The target was Rho termination factor-like N-terminal domain-containing protein.

Target sequence: MRKYEKMNQVYTVQEGSLLEAQLIADGFEEVIEDGQIAEILATYSLSEMTLAELKALAKEKGIEGYSTKSKDELLEVLNGQI

Starting nanobody binder, numbered sequentially along the chain: EVQLQASGGGLVQPGGSLRLSCAASGITVSTYNMSWYRQAPGKQREVVATIESDGYIWYQDSVEGRFTISRDMAKNTVYLQMNSLKPEDTAVYFCNARKPFRFRDQYWGQGTQVTVSS

This is the structural model for those sequences.
């Protein structure tokens, strides 16, 4: 089951269902829990991560100003090279 | 069934241009993060450009200013305009579709060969 939200509306739907596809098409976003960040990092390289995923990772790592950074800026900070 | 059909590759001289197309069926490209990847012989596949569902665009540093990603909602197609091509751009190019925070729900197109040689 996955949880989706938009404004004040929250739906929990079965993964891969037609209802999930409809919610995504209507602009609902999945509610992300802490364990998902670790799985994203295990699945994708940093360059493959979306801006939202990179911001979530940066927030978890305690990086200041993550919400206003570009993807290139987040990639530099998260690679630990700066 | 989801299909991504990549096309538009070819042989060009350095400084030339190509336009790649990724026609999608079974998904709507505007609701996915669409990416172009490339894989050169003996190298790992790398992402070169992404257009996210909300319109956010990113380019790998080596292609920024030369490549332009775009999408046509009416044709359900994503494009990669490649200008000022260099020999190091030689690779098989793939399109990819995925959602943020999805770990297994992604789709790949077949590759299209781009060769830049004098």
């Amino acid at each position: 089951m996955r949880k989706y939200e938009k404004m004040n509306q929250v739906y929990t739907v079965q993964e891969g269902s037609l209802l999930e596809a409809q919610l995504i098409a209507d602009g609902f976003e999945e509610v992300i829990e802490d364990g998902q960040i670790a799985e994203i990092l295990a699945t994708y390289s940093l360059s493959e991560m979306t801006l939202a995923e990179l911001k979530a990772l940066a927030k978890e790592k305690g990086i200041e100003g993550y919400s206003t950074k570009s993807k290139d800026e987040l990639l530099e900070v998260l690679n630990g090279q700066i | 069934e989801v299909q991504l059909q990549a096309s538009g590759g070819g042989l060009v001289q350095p400084g030339g241009s190509l336009r790649l197309s990724c026609a999608a069926s079974g998904i709507t490209v505007s609701t996915y993060n669409m990416s172009w990847y490339r894989q050169a012989p003996g190298k790992q596949r790398e992402v070169v450009a992404t257009i996210e569902s909300d319109g956010y665009i990113w380019y790998q540093d080596s292609v920024e200013g030369r490549f332009t990603i775009s999408r046509d909602m009416a044709k359900n197609t994503v494009y990669l305009q490649m200008n000022s091509l260099k020999p190091e751009d030689t690779a098989v190019y793939f399109c990819n579709a995925r959602k943020p925070f999805r770990f297994r729900d992604q789709y790949w197109g077949q590759g299209t060969q781009v060769t830049v040689s004098s």

Nothing was tested at the bench; all structures and effects on binding were predicted by a model.

## Mutant 1

The binder received arginine in place of Tyr56, glycine in place of Phe101 and leucine in place of Phe103. In CDR2, Tyr56 had rested against target Leu51 and Lys71 and hydrogen-bonded to the Lys71 backbone. In CDR3, Phe101 had touched target Ile32, Ile40, Ala52, Glu53 and Ala56, and Phe103 target Glu39 and Ile40.

After these mutations, the binder was predicted to hold on more loosely than the running best, the starting design. Arg56 paired with target Glu29 but lost Lys71, Gly101 made only backbone hydrogen bonds, and Leu103 met target Glu39, Thr43 and Tyr44. Lost aromatic packing may have mattered, though no mutation was isolated.

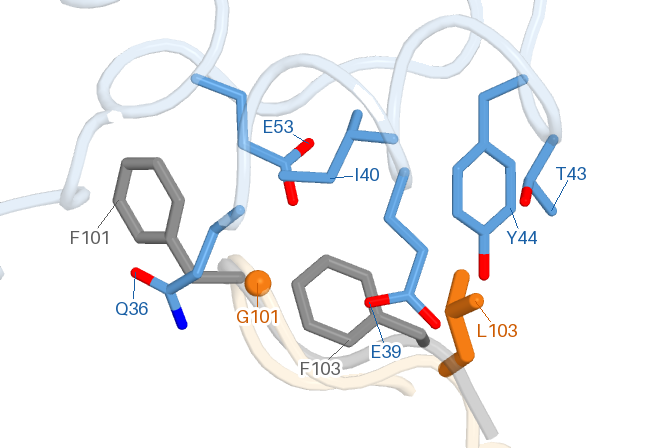
Glycine in place of Phe101 and leucine in place of Phe103 (old side chains gray, new orange), with target Glu39, Ile40, Tyr44 and Glu53 in blue. Dashes in these pictures mark polar contacts in a single prediction; some don't hold up in repeat predictions, and the text doesn't count them.

## Mutant 2

This mutant put tyrosine in place of Trp58 and glycine in place of Arg102. Trp58, in CDR2, had touched target Ser47, Lys71 and Leu75 and hydrogen-bonded to Asp72. Arg102, in CDR3, had formed salt bridges with target Glu20 and Glu30.

Predicted binding was severely impaired, and the model could not place the binder reliably. A smaller ring, lost charge pairing or both could have been responsible.

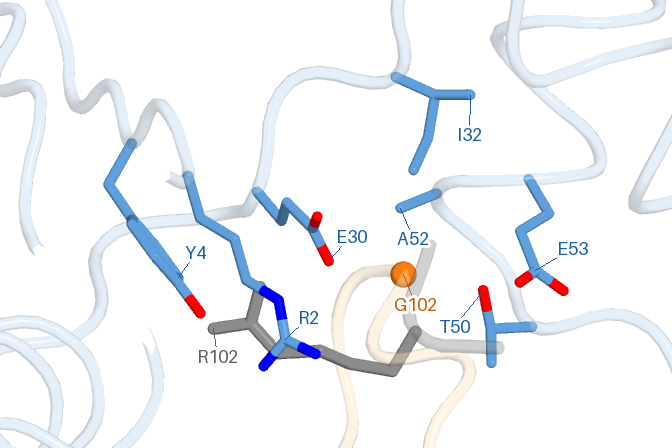
Glycine in place of Arg102, with target Arg2, Tyr4 and Glu30.

## Mutant 3

Glutamate in place of Tyr56 accompanied glycine in place of Arg102. The tyrosine had engaged target Leu51 and Lys71, the arginine target Arg2, Tyr4, Glu20 and Glu30.

With these mutations, computed binding went down. Glu56 kept only target Leu51, and Gly102 had no lasting partner. Either loss could have contributed, as could a more negative binder facing an acidic target.

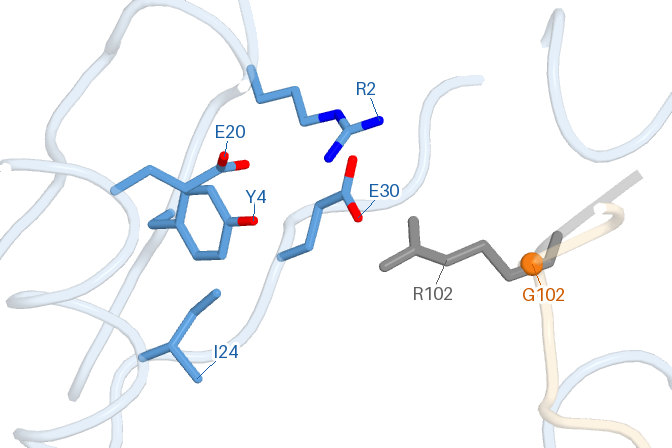
Glycine in place of Arg102, with target Tyr4, Glu20 and Glu30.

## Mutant 4

Arginine in place of Tyr56 was tried alone, replacing the ring that lay against target Leu51 and Lys71.

It amounted to a downgrade in predicted binding. Arg56 still touched Leu51 but lost both the packing and the hydrogen bond with Lys71. A flexible, positive side chain probably fitted beside that lysine less well than a flat ring tipped with a hydroxyl.

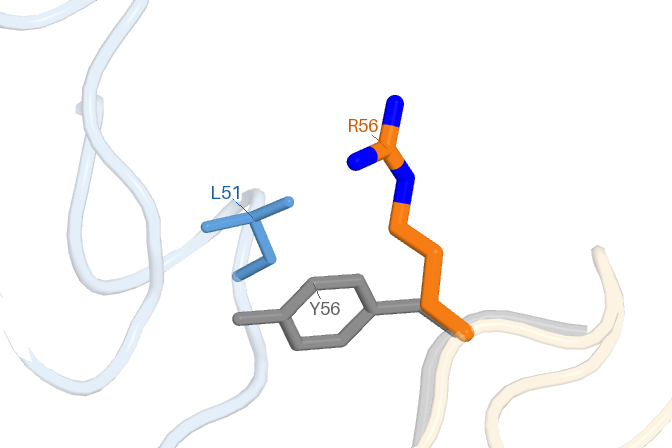
Arginine in place of Tyr56, with target Leu51.

## Mutant 5

Arginine in place of Tyr56 was joined by arginine in place of Phe101. Tyr56 had contacted target Leu51 and Lys71, and Phe101 a largely nonpolar target patch including Ile32 and Ile40.

The model marked this variant as strongly affinity-lowering and found no dependable arrangement for it. Since Arg56 alone had cost less, a long, charged side chain at 101 probably added to the damage.

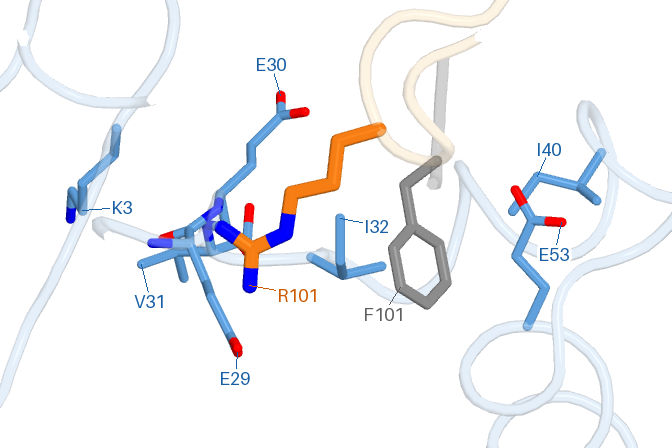
Arginine in place of Phe101, with target Ile32, Ile40 and Glu53.

## Mutant 6

CDR3 took serine in place of Pro100 and glycine in place of Phe101. The proline had leaned on target Thr50, the phenylalanine on the patch around target Ile32 and Ile40.

The pair was predicted to strengthen binding and became the running best. Ser100 hydrogen-bonded to target Thr50 and touched Glu53, while Gly101 kept the backbone hydrogen bond to Glu53. The new hydroxyl and a freer backbone may together have outweighed losing the ring and the salt bridge from Arg102 to target Glu30.

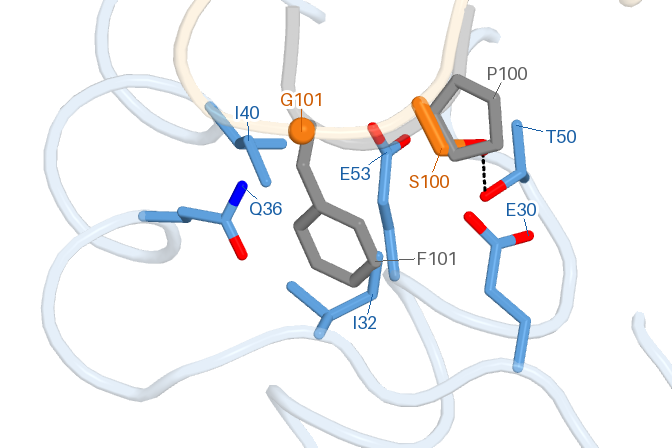
Serine in place of Pro100 and glycine in place of Phe101, with target Ile40, Thr50 and Glu53.

## Mutant 7

The mutation was leucine in place of Phe103, which had no consistent target contact in the new running best.

Afterward, the binder was expected to hold on about as tightly as before, and the mutation was not kept. Leu103 settled against target Glu39, Ile40, Thr43 and Tyr44, but binder Arg98 traded its hydrogen bond to target Glu48 for one to Tyr44. Gains and losses may have cancelled.

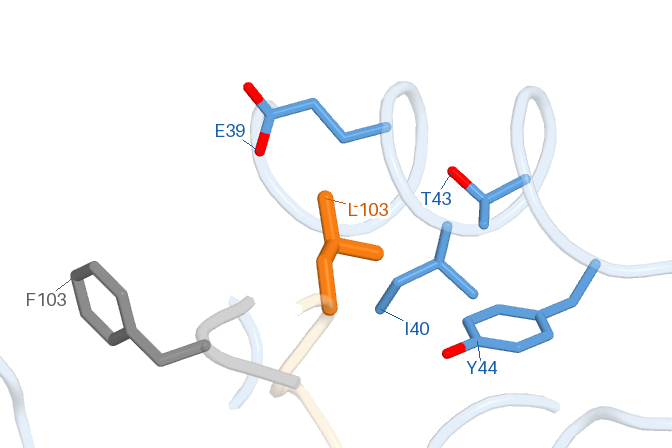
Leucine in place of Phe103, with target Glu39, Ile40, Thr43 and Tyr44.

## Mutant 8

Tryptophan in place of Tyr56 came with lysine in place of Trp58. Between them, the original rings had covered target Leu51, Lys71 and Leu75 and hydrogen-bonded to Lys71 and Asp72.

Modelled binding was greatly impaired, with no trustworthy complex to inspect. Tryptophan lacks tyrosine's hydroxyl, and lysine would have brought positive charge near target Lys71; either might have hurt.

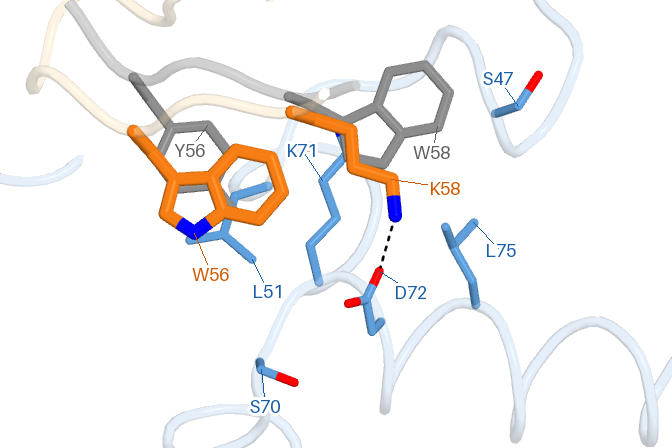
Tryptophan in place of Tyr56 and lysine in place of Trp58, with target Leu51, Lys71, Asp72 and Leu75.

## Mutant 9

This mutant carried glutamine in place of both Tyr56 and Trp58, and tryptophan in place of Gly101. The rings had shared target Lys71, while the glycine backbone had hydrogen-bonded to target Glu53.

Predicted binding fell steeply, and the binder's position became uncertain. Glutamine can form hydrogen bonds but probably could not replace broad aromatic surfaces. The tryptophan's effect could not be separated out.

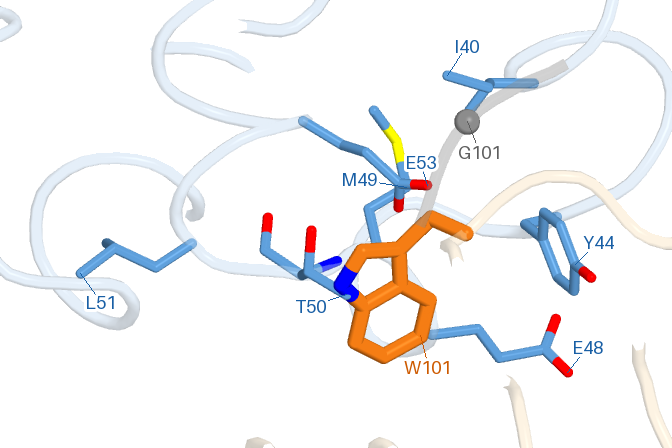
Tryptophan in place of Gly101, with target Tyr44, Thr50 and Glu53.

## Mutant 10

CDR2 received asparagine in place of Glu52, which had lain against target Thr50 and Leu51 and hydrogen-bonded to the Leu51 backbone.

This was a major downgrade in computed binding, leaving no convincing docked structure. Asparagine is neutral and one carbon shorter, so it may have been unable to reach or hold that backbone.

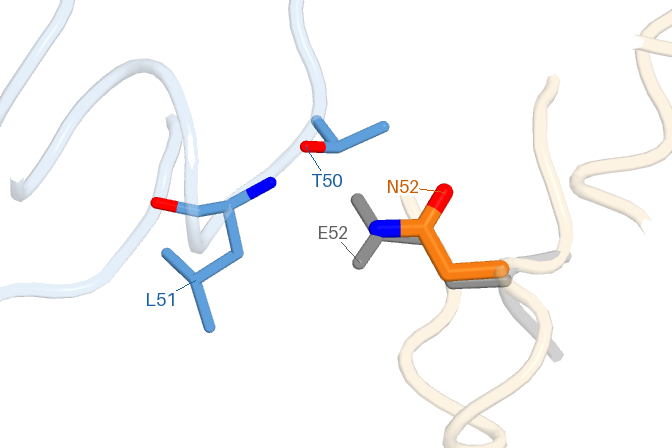
Asparagine in place of Glu52, with target Thr50 and Leu51.

## Mutant 11

Threonine in place of Glu52 was paired with tryptophan in place of Arg104. Glu52 had held the target's Leu51 backbone, whereas Arg104, in CDR3, had only grazed target Glu39.

The prediction classed this variant as sharply affinity-lowering, without a reliable binding geometry. That fitted the idea that position 52 needed reach, although the tryptophan may have contributed.

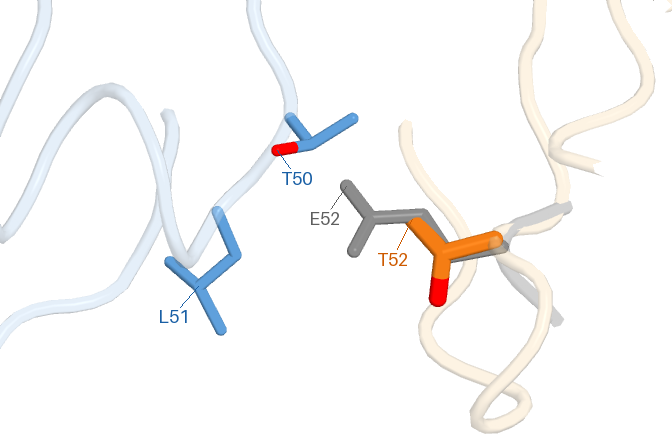
Threonine in place of Glu52, with target Thr50 and Leu51.

## Mutant 12

CDR3 took phenylalanine in place of Arg98, histidine in place of Arg102 and valine in place of Arg104. Arg98 had touched target Tyr44, hydrogen-bonded to the Glu48 backbone and formed a salt bridge with Glu53. Arg102 had touched target Gln36, and Arg104 had brushed target Glu39.

The combination was predicted to weaken binding, and the binder docked differently. Phe98 and Val104 sat by target Ile24, while His102 took over target Tyr44, Glu48 and Glu53. Arg98 may therefore have helped set the original orientation.

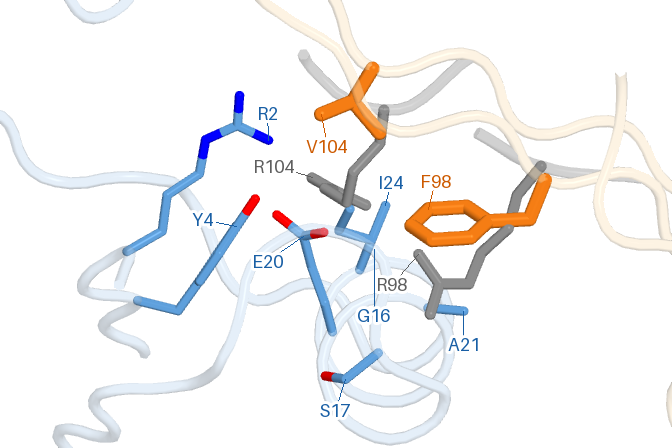
Phenylalanine in place of Arg98 and valine in place of Arg104, with target Gly16, Glu20, Ala21 and Ile24.

## Mutant 13

Aspartate in place of Trp58 replaced the ring that touched target Lys71 and Leu75 and hydrogen-bonded to Asp72.

The binder was then predicted to grip far more loosely than the running best, with no well-defined placement. Aspartate offers little packing surface, cannot normally donate a side-chain hydrogen bond, and probably repelled target Asp72.

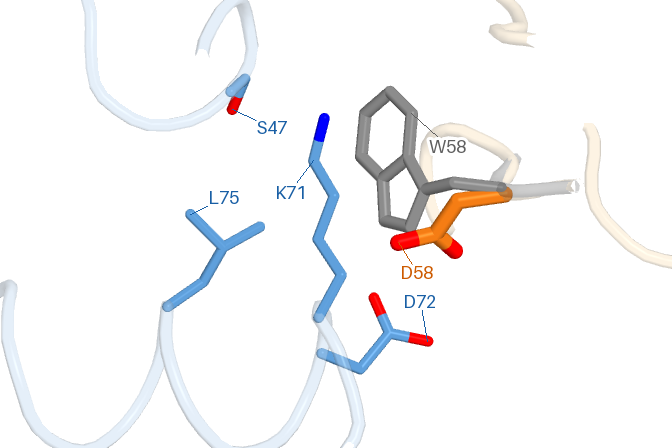
Aspartate in place of Trp58, with target Lys71, Asp72 and Leu75.

## Mutant 14

The mutations were glutamine in place of Glu52, leucine in place of Asp54 and threonine in place of Arg102. Glu52 had contacted target Thr50 and Leu51, its CDR2 neighbor Asp54 target Ile24, and Arg102 target Gln36.

Expected binding was impaired. Gln52, as long as glutamate, kept the backbone hydrogen bond; Leu54 spread over target Ile24, Phe28 and Glu29; and Thr102 made only glancing contacts. These contacts did not explain the decline.

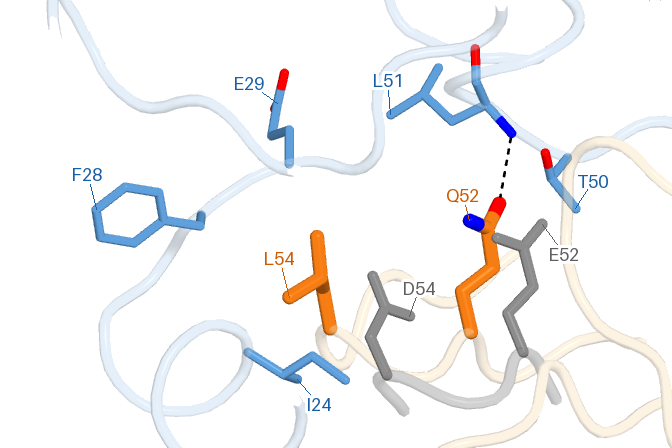
Glutamine in place of Glu52 and leucine in place of Asp54, with target Ile24, Phe28, Thr50 and Leu51.

## Mutant 15

This mutant had glycine in place of both Asn33 and Tyr56, and tyrosine in place of Arg104. Asn33, in CDR1, had touched target Thr50, Tyr56 target Leu51 and Lys71, and Arg104, faintly, target Glu39.

Modelled binding went down. Neither glycine kept a stable contact, while Tyr104 lay against target Glu39, Ile40 and Tyr44. That new packing apparently could not repay the loss of two side chains.

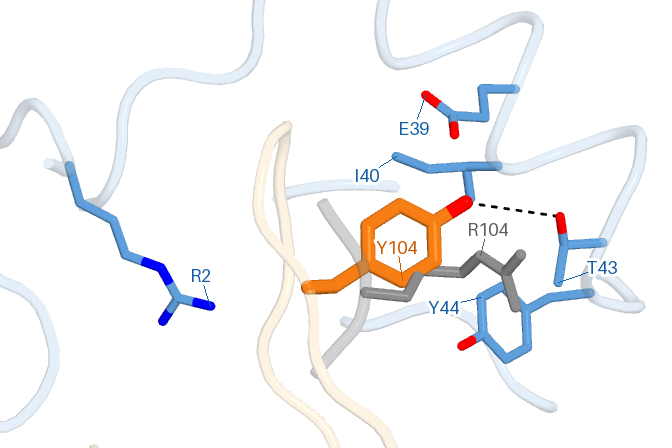
Tyrosine in place of Arg104, with target Glu39, Ile40 and Tyr44.

## Mutant 16

CDR3 received histidine in place of both Lys99 and Gly101. Lys99 had touched target Glu15 and sat near the similarly charged target Arg2; Gly101 had hydrogen-bonded to target Glu53.

The model treated this as a large downgrade to binding and gave no credible complex. The rings may have crowded the loop, though the cause remained unresolved, and the starting loop had accommodated phenylalanine at 101.

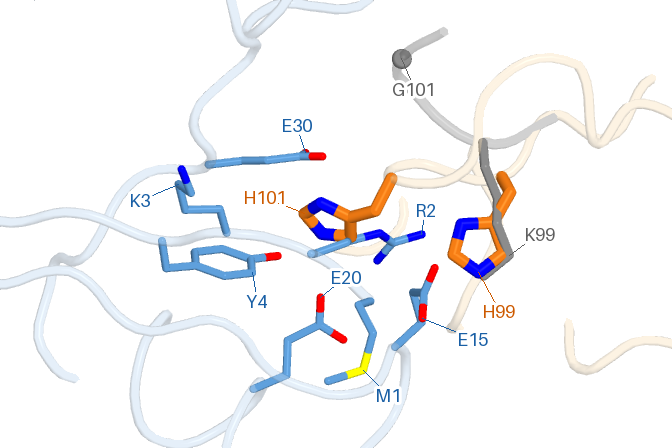
Histidine in place of Lys99 and Gly101, with target Arg2, Glu15 and Glu30.

## Mutant 17

CDR2 took leucine in place of Ser53, which had made only marginal contact with target Arg2.

The variant was computed to be strongly affinity-enhancing and became the running best, retaining Ser100 and Gly101. Leu53 lightly brushed target Arg2, Tyr4, Ile24 and Glu30, while binder Arg98 and Gln106 picked up contacts with target Tyr44. The larger, nonpolar side chain may have filled a gap, but such light contacts did not fully explain so large a gain.

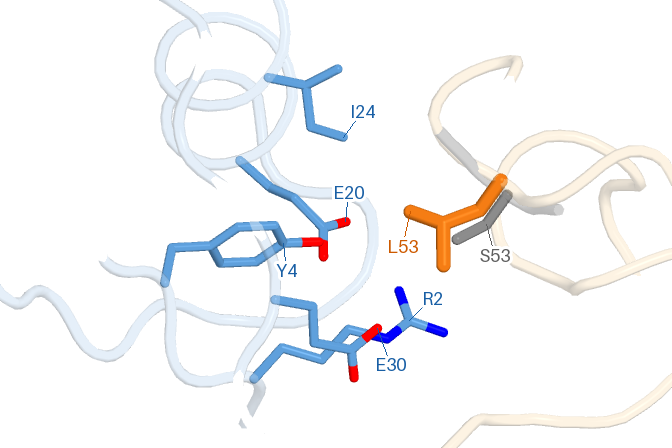
Leucine in place of Ser53, with target Arg2, Tyr4, Ile24 and Glu30.

## Mutant 18

CDR3 received glutamine in place of Arg102, leucine in place of Phe103 and arginine in place of Gln106. In the running best, Arg102 had formed a salt bridge with target Glu15, Phe103 had touched target Glu39 and Thr43, and Gln106 target Tyr44.

Together they were predicted to strengthen binding, and all were kept. Gln102 hardly met the target, Leu103 nestled against target Ile40, Thr43 and Tyr44, and Arg106 hydrogen-bonded to that tyrosine. Binder Arg98 regained the target's Glu48 backbone, and Ser100 gained a hydrogen bond to target Glu30. Since Leu103 alone had been neutral earlier, the gain probably depended on its companions or the changed background.

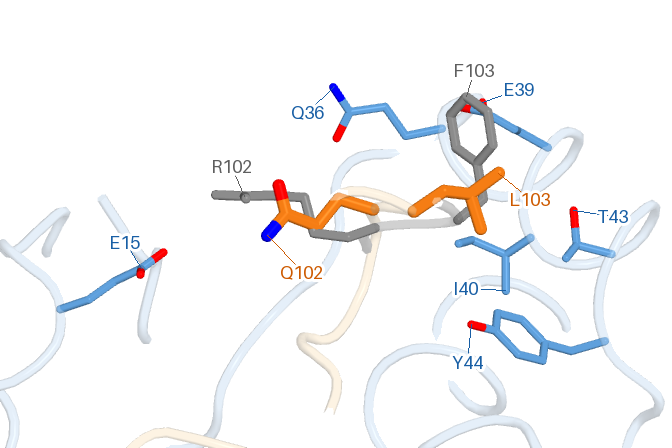
Glutamine in place of Arg102 and leucine in place of Phe103, with target Glu15, Ile40, Thr43 and Tyr44.

## What the predictions favored

Mutant 18 was the overall best, predicted to bind far better than the start. It carried Leu53, Ser100, Gly101, Gln102, Leu103 and Arg106.

Final sequence: EVQLQASGGGLVQPGGSLRLSCAASGITVSTYNMSWYRQAPGKQREVVATIELDGYIWYQDSVEGRFTISRDMAKNTVYLQMNSLKPEDTAVYFCNARKSGQLRDRYWGQGTQVTVSS

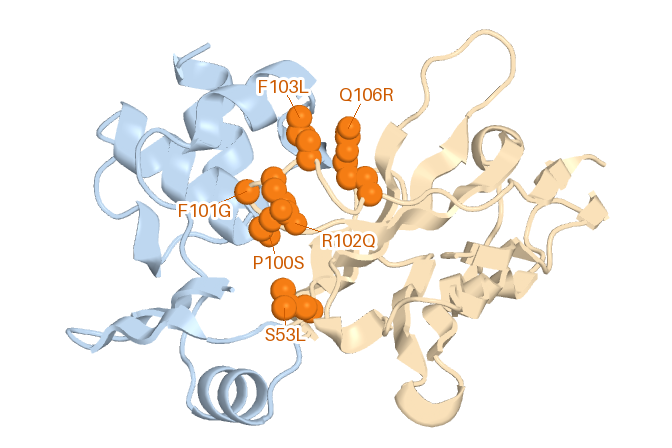
The whole final complex, with the target pale blue, the binder pale orange and side chains differing from the start as orange spheres.

In CDR2, the predictions favored glutamate at 52 to reach the target's Leu51 backbone, and tyrosine at 56 and tryptophan at 58 to combine packing with hydrogen bonds around target Lys71 and Asp72. Leucine at 53, beside target Arg2, was the only mutation that raised predicted binding on its own.

In CDR3, they favored arginine at 98, paired with target Glu53, and small residues at 100 and 101 that hydrogen-bonded to target Thr50 and Glu53. Nonpolar Leu103 and hydrogen-bonding Arg106 suited the surface around target Tyr44, and position 102 did not need its charge. These preferences rested on combined mutations and were less certain individually.

The predictions argued against shortening binder Glu52, replacing Tyr56 or Trp58, or putting an acid at 58 beside target Asp72. Extra packing elsewhere did not rescue mutants that gave up these residues.